# Tuning an antibody Fv against ribonuclease Z

The target was ribonuclease Z from Flavobacterium.

Target sequence: MKVEAHGHTNILKDTQGDLTAFIMKVSHEHKSFSDKNLVVDLSAHQSLTKKHLIEFTPLCRMHSKGKKSFVIVCENVNFTEMPKELVVVPTRQEALDLIEMDEIERDLGF

Starting Fv: VH: EVKLEESGGGLVQPGGSMKLSCVASGFTLLNSSMNWVRQSPEKGLEWVAEIRPHGPGWVTYYAESVKGRFTISSDKSKRSVYLQMNNLRAEDTGIYFCSLYYEWELYWGQGTLVTVSS VL: QAVVTQESALTTSPGETVTLTCRSSTGDADDYYVYNWVQEKPDHLFTGLIGGMGERVPGVPARFSGSLIGDKAALTITGAQTDDEAIYFCALVPVTGIVFGGGTKLTVL

Backbone model:
Amino acid sequence: MKVEAHGHTNILKDTQGDLTAFIMKVSHEHKSFSDKNLVVDLSAHQSLTKKHLIEFTPLCRMHSKGKKSFVIVCENVNFTEMPKELVVVPTRQEALDLIEMDEIERDLGF
Amino acid sequence: EVKLEESGGGLVQPGGSMKLSCVASGFTLLNSSMNWVRQSPEKGLEWVAEIRPHGPGWVTYYAESVKGRFTISSDKSKRSVYLQMNNLRAEDTGIYFCSLYYEWELYWGQGTLVTVSS
Amino acid sequence: QAVVTQESALTTSPGETVTLTCRSSTGDADDYYVYNWVQEKPDHLFTGLIGGMGERVPGVPARFSGSLIGDKAALTITGAQTDDEAIYFCALVPVTGIVFGGGTKLTVL
Repeated sequence: MKVEAHGHTNILKDTQGDLTAFIMKVSHEHKSFSDKNLVVDLSAHQSLTKKHLIEFTPLCRMHSKGKKSFVIVCENVNFTEMPKELVVVPTRQEALDLIEMDEIERDLGF
Repeated sequence: EVKLEESGGGLVQPGGSMKLSCVASGFTLLNSSMNWVRQSPEKGLEWVAEIRPHGPGWVTYYAESVKGRFTISSDKSKRSVYLQMNNLRAEDTGIYFCSLYYEWELYWGQGTLVTVSS
Repeated sequence: QAVVTQESALTTSPGETVTLTCRSSTGDADDYYVYNWVQEKPDHLFTGLIGGMGERVPGVPARFSGSLIGDKAALTITGAQTDDEAIYFCALVPVTGIVFGGGTKLTVL
């Protein structure tokens, strides 16, 4: 797992290809990430499906309770099959743009 | 605190048009899904339309019974969601609710009554 | 399209435990725990009770709990009260839209 700090956001990249192990590691270490927004970068994975991404739902919920954004980067999934609760975008830049808007809205009290 | 307030209901003749409004606050857009849901004695609770953020824009979805007649839209600057209803039928009669799905929870407004009758 | 099925009516007494159930025609109630429970009181007052992960909505009394039992969603009221008399809807929240059950009318005698 690679961790990159980007302002109020940590970008977590899975480098090993075992999504279950990745989710367990991030969940176990979640206190270390709970005070920033999260981008989960799955761009190294080539054949992810809805069932793979649904496994992130408990982690997404845990992180969102701290009022921080949670966005998944994955290029090759069918958006129309994703749960409403998971924000999935094709690129890191899109993830960071969405998070910036989400922070502005939180700060304005929307 | 999520706040939802519907308006714009009333009496309309078959074939007529009506626009409903919902002023909504207390949530951020990223994980939000705004819906119109209607209640009638014949059909109970029925989902009508949905609008939510997707990438740089919006996506909309409609129940089969209203496709081509109803249009959901959003005005971000006014914190408002709309339902334009055209070619109304008697079976469209009901109480229309603005319903927000946010953080795994459903939130409800007070509803606005739409009556389609001669 | 999914069909959500609930008991049409149940009767209980104050202080008793009652369980309402909800089943999807697809049989996949457990894929991502997105069943919600909603209470309707007169006059058409809708209040969320249980969120899609089984959590109580803030302000909902502790006697209400949500769970999954096999392929069904369940709402349990432990120690029912007279003001729990209401209609209870189960809502399945798929990728698009929302699918509601027909509602269970709970009578508390």

All structures and binding outcomes here were predicted by computation, and none was measured.

## Around target K84 and I54

The first mutant was H:S33P, at a CDR-H1 serine that only grazed target K84. (H: and L: mark the heavy and light chains, target residues have no prefix, and numbering is sequential along each chain.) It looked like a far worse binder than the parent sequence in the prediction, with no reliable placement on the target. So slight a contact hardly explains that, but proline may have fitted poorly into the local structure.

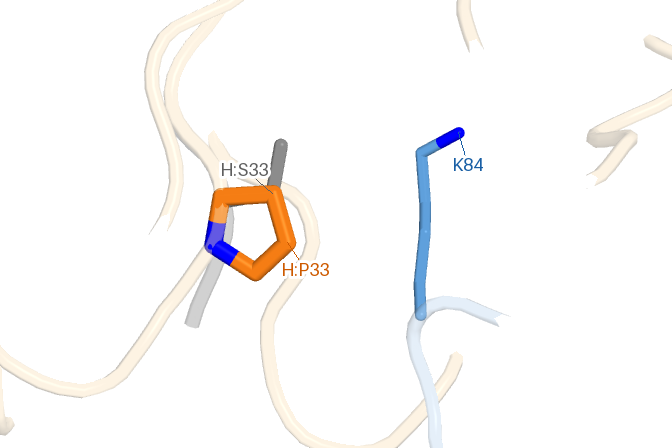
H:S33P beside K84, with the old side chain in gray, the new one in orange and target residues in blue. Here and below, any dashes link polar atoms that lie close in one sampled model; a bond that most other predictions lack is treated as absent in the text.

L:Y32N replaced a CDR-L1 tyrosine that lay against K50 and I54. Relative to the parent, it was predicted to bind much worse, and its position on the target was uncertain. Asparagine is short and polar, and probably could not cover that helix surface as the ring had.

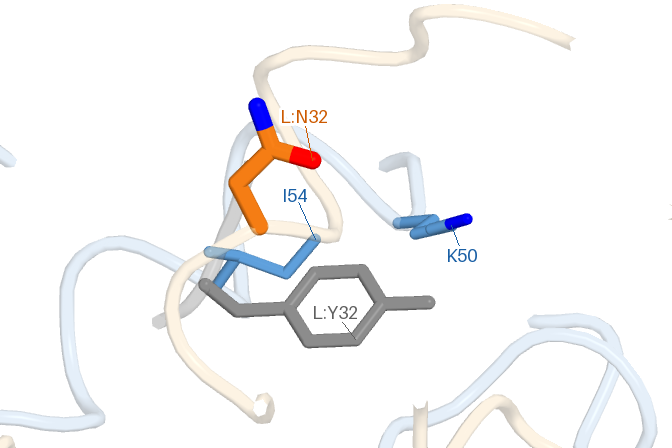
L:Y32N overlaid on the parent's pose, with K50 and I54.

H:E50R reversed the charge of a CDR-H2 glutamate that formed a salt bridge with K84. The model flagged a large possible affinity loss and found no convincing complex. Arginine would both remove the bridge and set a positive charge beside the lysine.

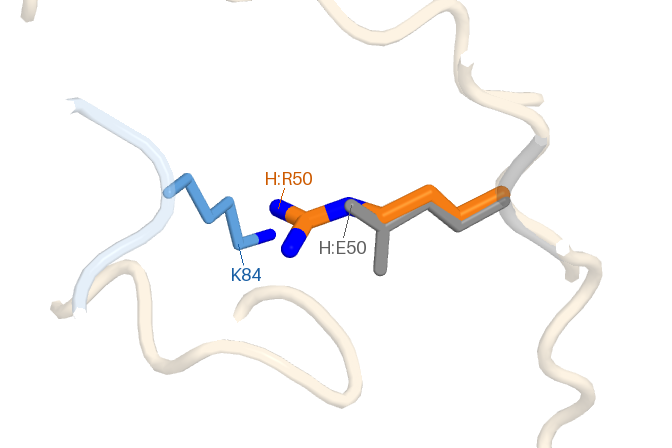
H:E50R overlaid on the parent's pose, with K84.

## CDR-H1 and the CDR3 loops

H:G26Y put a ring on a glycine that brushed F110, the target's last residue. The mutant looked like neither a better nor a worse binder in the model, so the parent stayed. The tyrosine rested on F110, and small gains appeared at K84 and E85. However, H:T28 lost its hold on D102 and R106, and H:L29 lost its backbone hydrogen bond to E105. The changes may simply have cancelled.

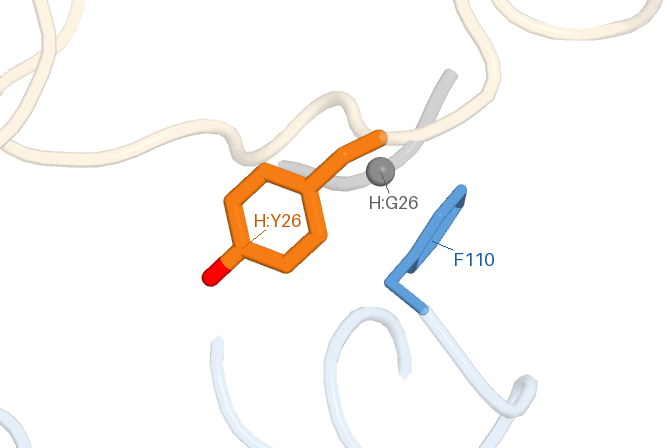
H:G26Y next to F110.

H:L30I rearranged a leucine that nestled against V87, L98 and D102. Predicted binding was far worse than the parent's, with no dependable pose. Isoleucine is equally large and similarly hydrophobic, which points to shape: it branches right beside the backbone, whereas leucine branches farther out.

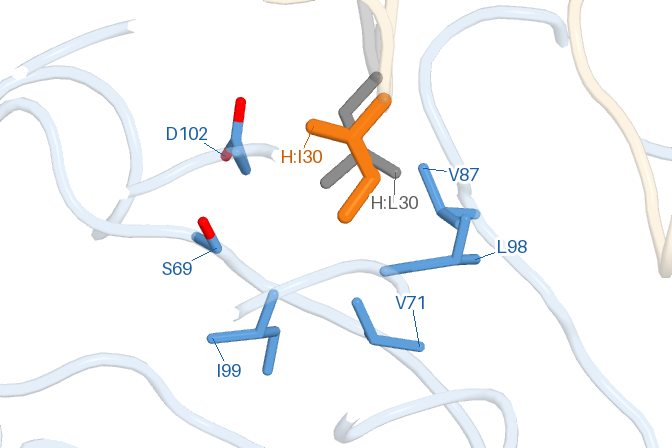
H:L30I among S69, V71, V87, L98, I99 and D102.

H:Y101K changed a CDR-H3 tyrosine that leaned on K84 and E85 and hydrogen-bonded to E85. The prediction pointed to a steep loss of affinity and left the binding mode unresolved. Lysine could in principle pair with E85, but it gives up the flat ring and brings a like charge near K84.

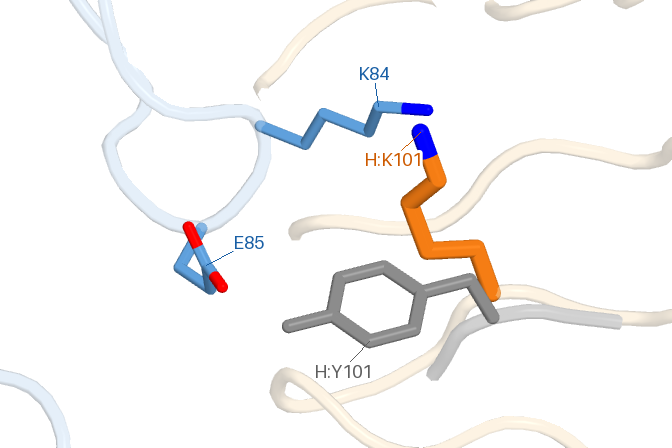
H:Y101K overlaid on the parent's pose, with K84 and E85.

L:I98G removed a CDR-L3 side chain that made only glancing contact with K84. This mutant looked like a much weaker binder in the model, which could not place it with confidence. The lost contact seems too small to explain this. Isoleucine may instead have supported the loop whose L:G97 backbone hydrogen-bonded to K84.

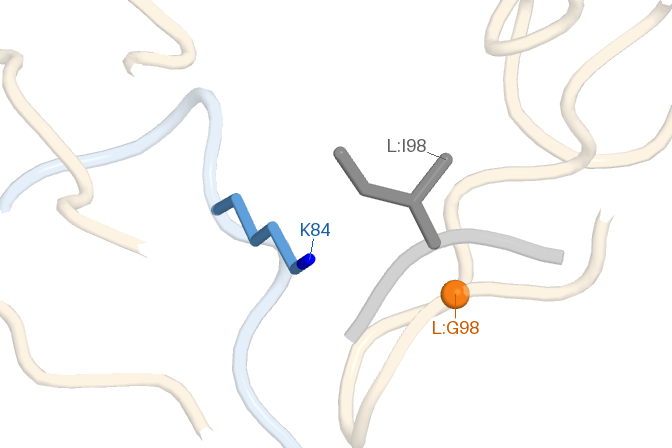
L:I98G near K84.

H:F27L altered a residue whose backbone hydrogen-bonded to the backbone of F110. It was expected to bind worse than the parent. The leucine kept no stable contact with the target, although L:Y32 gained a hydrogen bond to E85 and L:V95 gained one to K84. Since leucine offers the same backbone atoms, the ring probably mattered by holding CDR-H1 in shape.

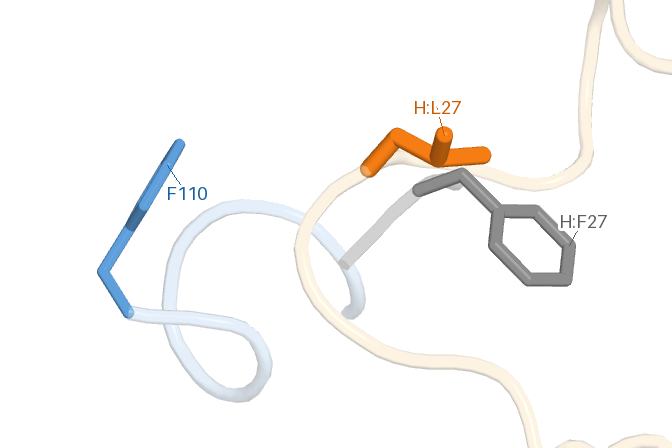
H:F27L near F110.

L:I98P returned to the isoleucine at the edge of K84. The model signalled a possible affinity loss. Proline made no lasting target contact, and the neighboring L:G97 lost its backbone hydrogen bond to K84. With both a flexible and a rigid replacement faring poorly, isoleucine seemed to be maintaining the loop's geometry.

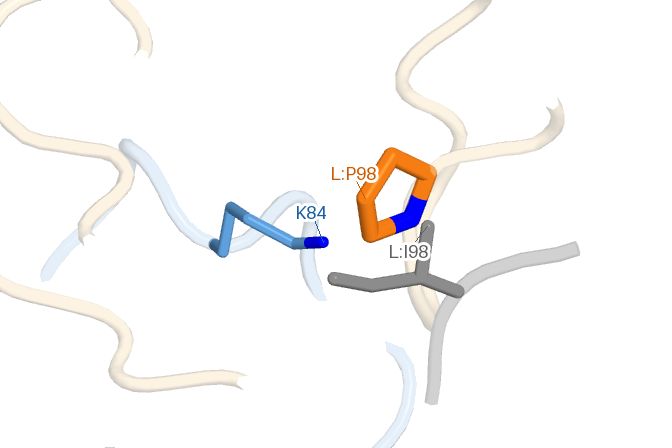
L:I98P near K84.

H:Y101H tried a smaller ring at the tyrosine spanning K84 and E85. It looked like a worse binder in the prediction, though less drastically so than the lysine mutant. Histidine still lay against K84 but lost both the packing and the hydrogen bond with E85. A ring apparently did part of the job, while the rest needed tyrosine's reach and hydroxyl.

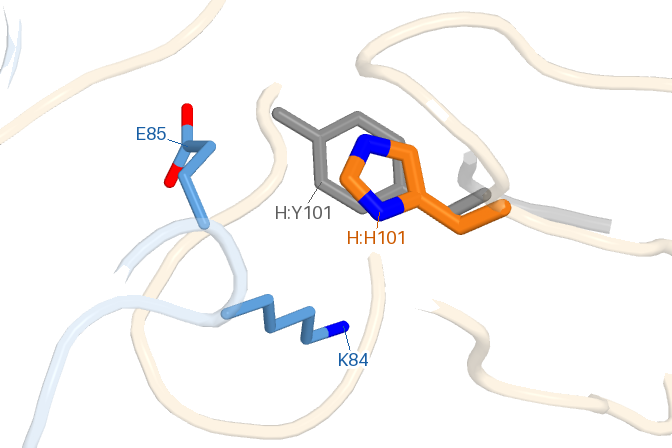
H:Y101H with K84 and E85.

## The heavy chain beside target V87 and L98

H:N31Q lengthened a CDR-H1 asparagine that hydrogen-bonded to the backbone of E85. It was predicted to bind better than the parent and became the new parent sequence. Glutamine kept that bond and added one to S64, so the extra methylene probably let the amide bridge the target's loop and helix. Elsewhere, L:D30 gained a salt bridge with K51 and L:Y32 a hydrogen bond to E85.

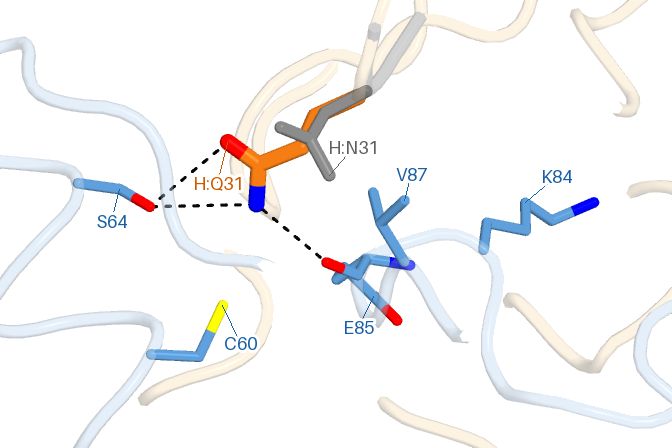
H:N31Q among C60, S64, K84, E85 and V87.

H:L30V, made on that new parent, shortened the leucine sitting against V87, L98 and D102. A large affinity loss was flagged in the prediction, and no trustworthy pose emerged. Valine shares isoleucine's early branch and is smaller too, strengthening the inference that this patch called for leucine's particular shape.

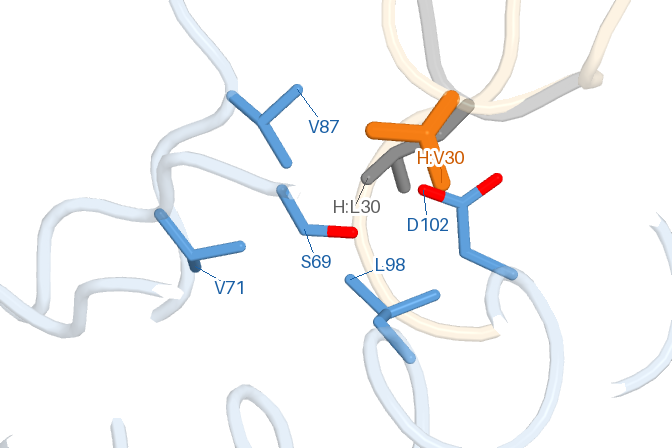
H:L30V among S69, V71, V87, L98 and D102.

H:G55T added a side chain to a CDR-H2 glycine that just reached L98. The mutant looked like a poorer binder than the parent in the model. Threonine skimmed V89, E94 and L98 without settling against any of them. Those contacts do not explain the drop, though the loop may have needed a backbone turn that glycine makes more easily.

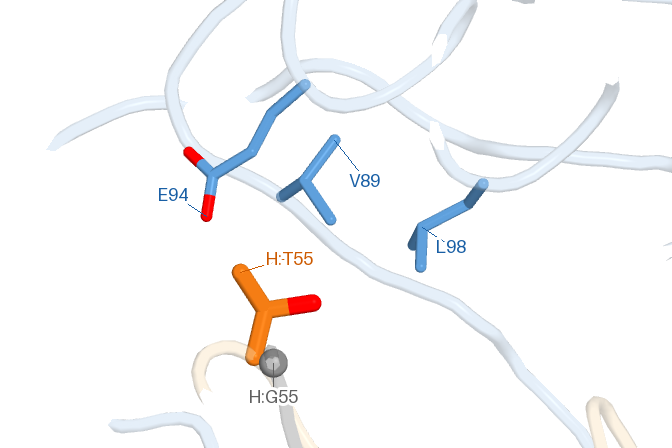
H:G55T near V89, E94 and L98.

## The face from target I54 to K67, and the K84 loop

L:M53W enlarged a CDR-L2 methionine that, in this parent, rested on R61. Predicted binding improved, and the mutation was carried forward alongside H:N31Q. Tryptophan spread across T57, P58 and R61, its broad ring plausibly covering more of the helix than a thin methionine could. L:E55 also gained a salt bridge with K65, L:Y32 reached T57, and H:F27 recovered its backbone bond to F110.

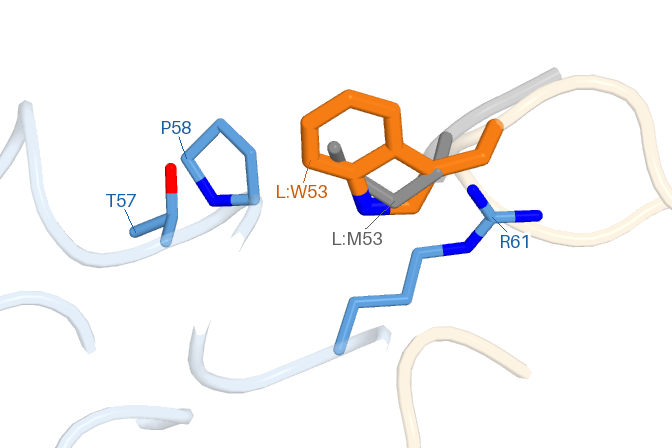
L:M53W with T57, P58 and R61.

H:S33K placed a long, positive side chain at the serine bordering K84. The model warned of a major affinity loss and could not settle on a complex. Repulsion from K84 may have contributed, but neutral proline had also fared badly, so limited room was the broader explanation.

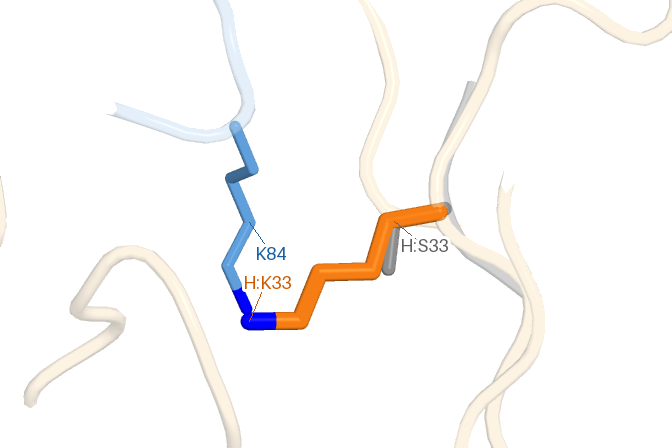
H:S33K overlaid on the parent's pose, with K84.

H:E103Q neutralized a CDR-H3 glutamate that formed a salt bridge with K67. It looked like a better binder in the prediction and joined the parent sequence. The bridge disappeared and glutamine only brushed S64, while H:Q31 gained packing against E85 and L:Y32 slipped off T57. The contacts do not clearly account for the gain. Perhaps the bridge had not repaid the cost of drawing a charge out of water near acidic E85.

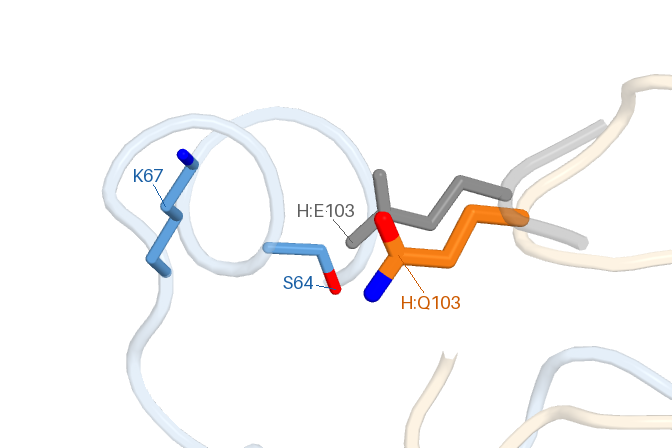
H:E103Q near S64 and K67.

L:Y32F removed the hydroxyl from a tyrosine that by now lay against I54 and P83 and hydrogen-bonded to E85. It was expected to bind worse than the parent. Phenylalanine held no consistent target contact, suggesting that the hydroxyl anchored the ring. Given the earlier asparagine result, this position seemed to need both the ring and its polar tip.

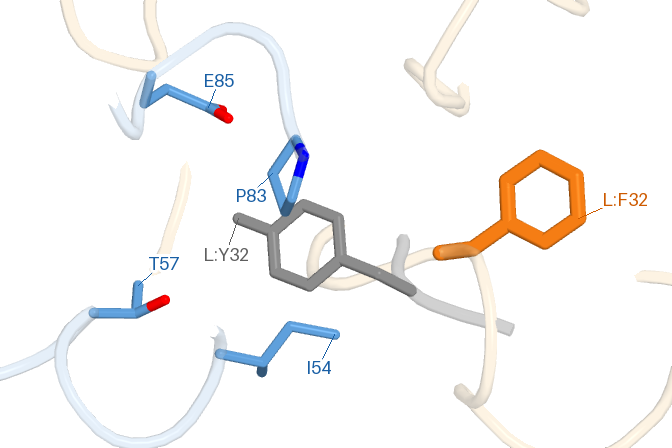
L:Y32F with I54, T57, P83 and E85.

H:S33Q offered a neutral, polar replacement for the serine next to K84. The prediction flagged a severe affinity loss, again without a credible pose. Proline, lysine and glutamine differ in chemistry but are all bulkier than serine, so crowding was the simplest shared explanation.

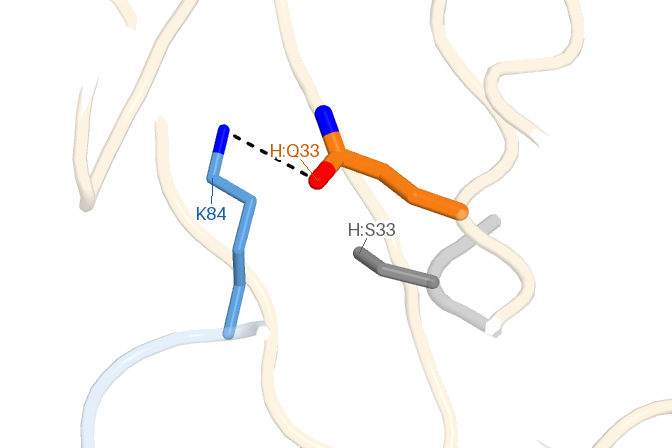
H:S33Q near K84.

## What this target wants from a binder

The best design combined H:N31Q, L:M53W and H:E103Q. It had a confidently modelled interface and was predicted to bind far better than the starting Fv.

Final Fv: VH: EVKLEESGGGLVQPGGSMKLSCVASGFTLLQSSMNWVRQSPEKGLEWVAEIRPHGPGWVTYYAESVKGRFTISSDKSKRSVYLQMNNLRAEDTGIYFCSLYYQWELYWGQGTLVTVSS VL: QAVVTQESALTTSPGETVTLTCRSSTGDADDYYVYNWVQEKPDHLFTGLIGGWGERVPGVPARFSGSLIGDKAALTITGAQTDDEAIYFCALVPVTGIVFGGGTKLTVL

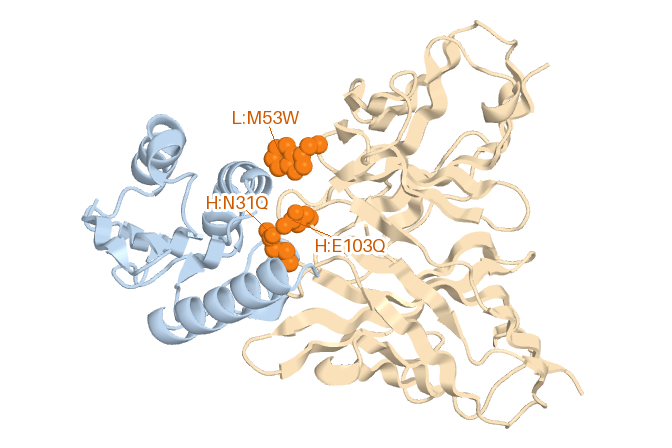
The whole final complex, with the target in pale blue, the binder in pale orange and side chains that differ from the start as orange spheres.

The predictions favored a close fit around target K84 and E85: an acid at H:50 to pair with the lysine, tyrosines at H:101 and L:32 to pack and hydrogen-bond with the glutamate, and glutamine at H:31 to link its backbone to S64. H:W104 and the backbone of L:G97 completed this cluster, though neither was mutated.

On either side, they favored well-matched hydrophobic surfaces, with leucine at H:30 against V87 and L98, and tryptophan at L:53 across T57, P58 and R61. At H:103, neutral glutamine was preferred even at the cost of a salt bridge.

They argued against new positive charges near K84, anything bulkier than serine at H:33, and early branching at H:30. They also favored keeping H:F27, H:G55 and L:I98, which touched the target only lightly but probably shaped the loops that held it.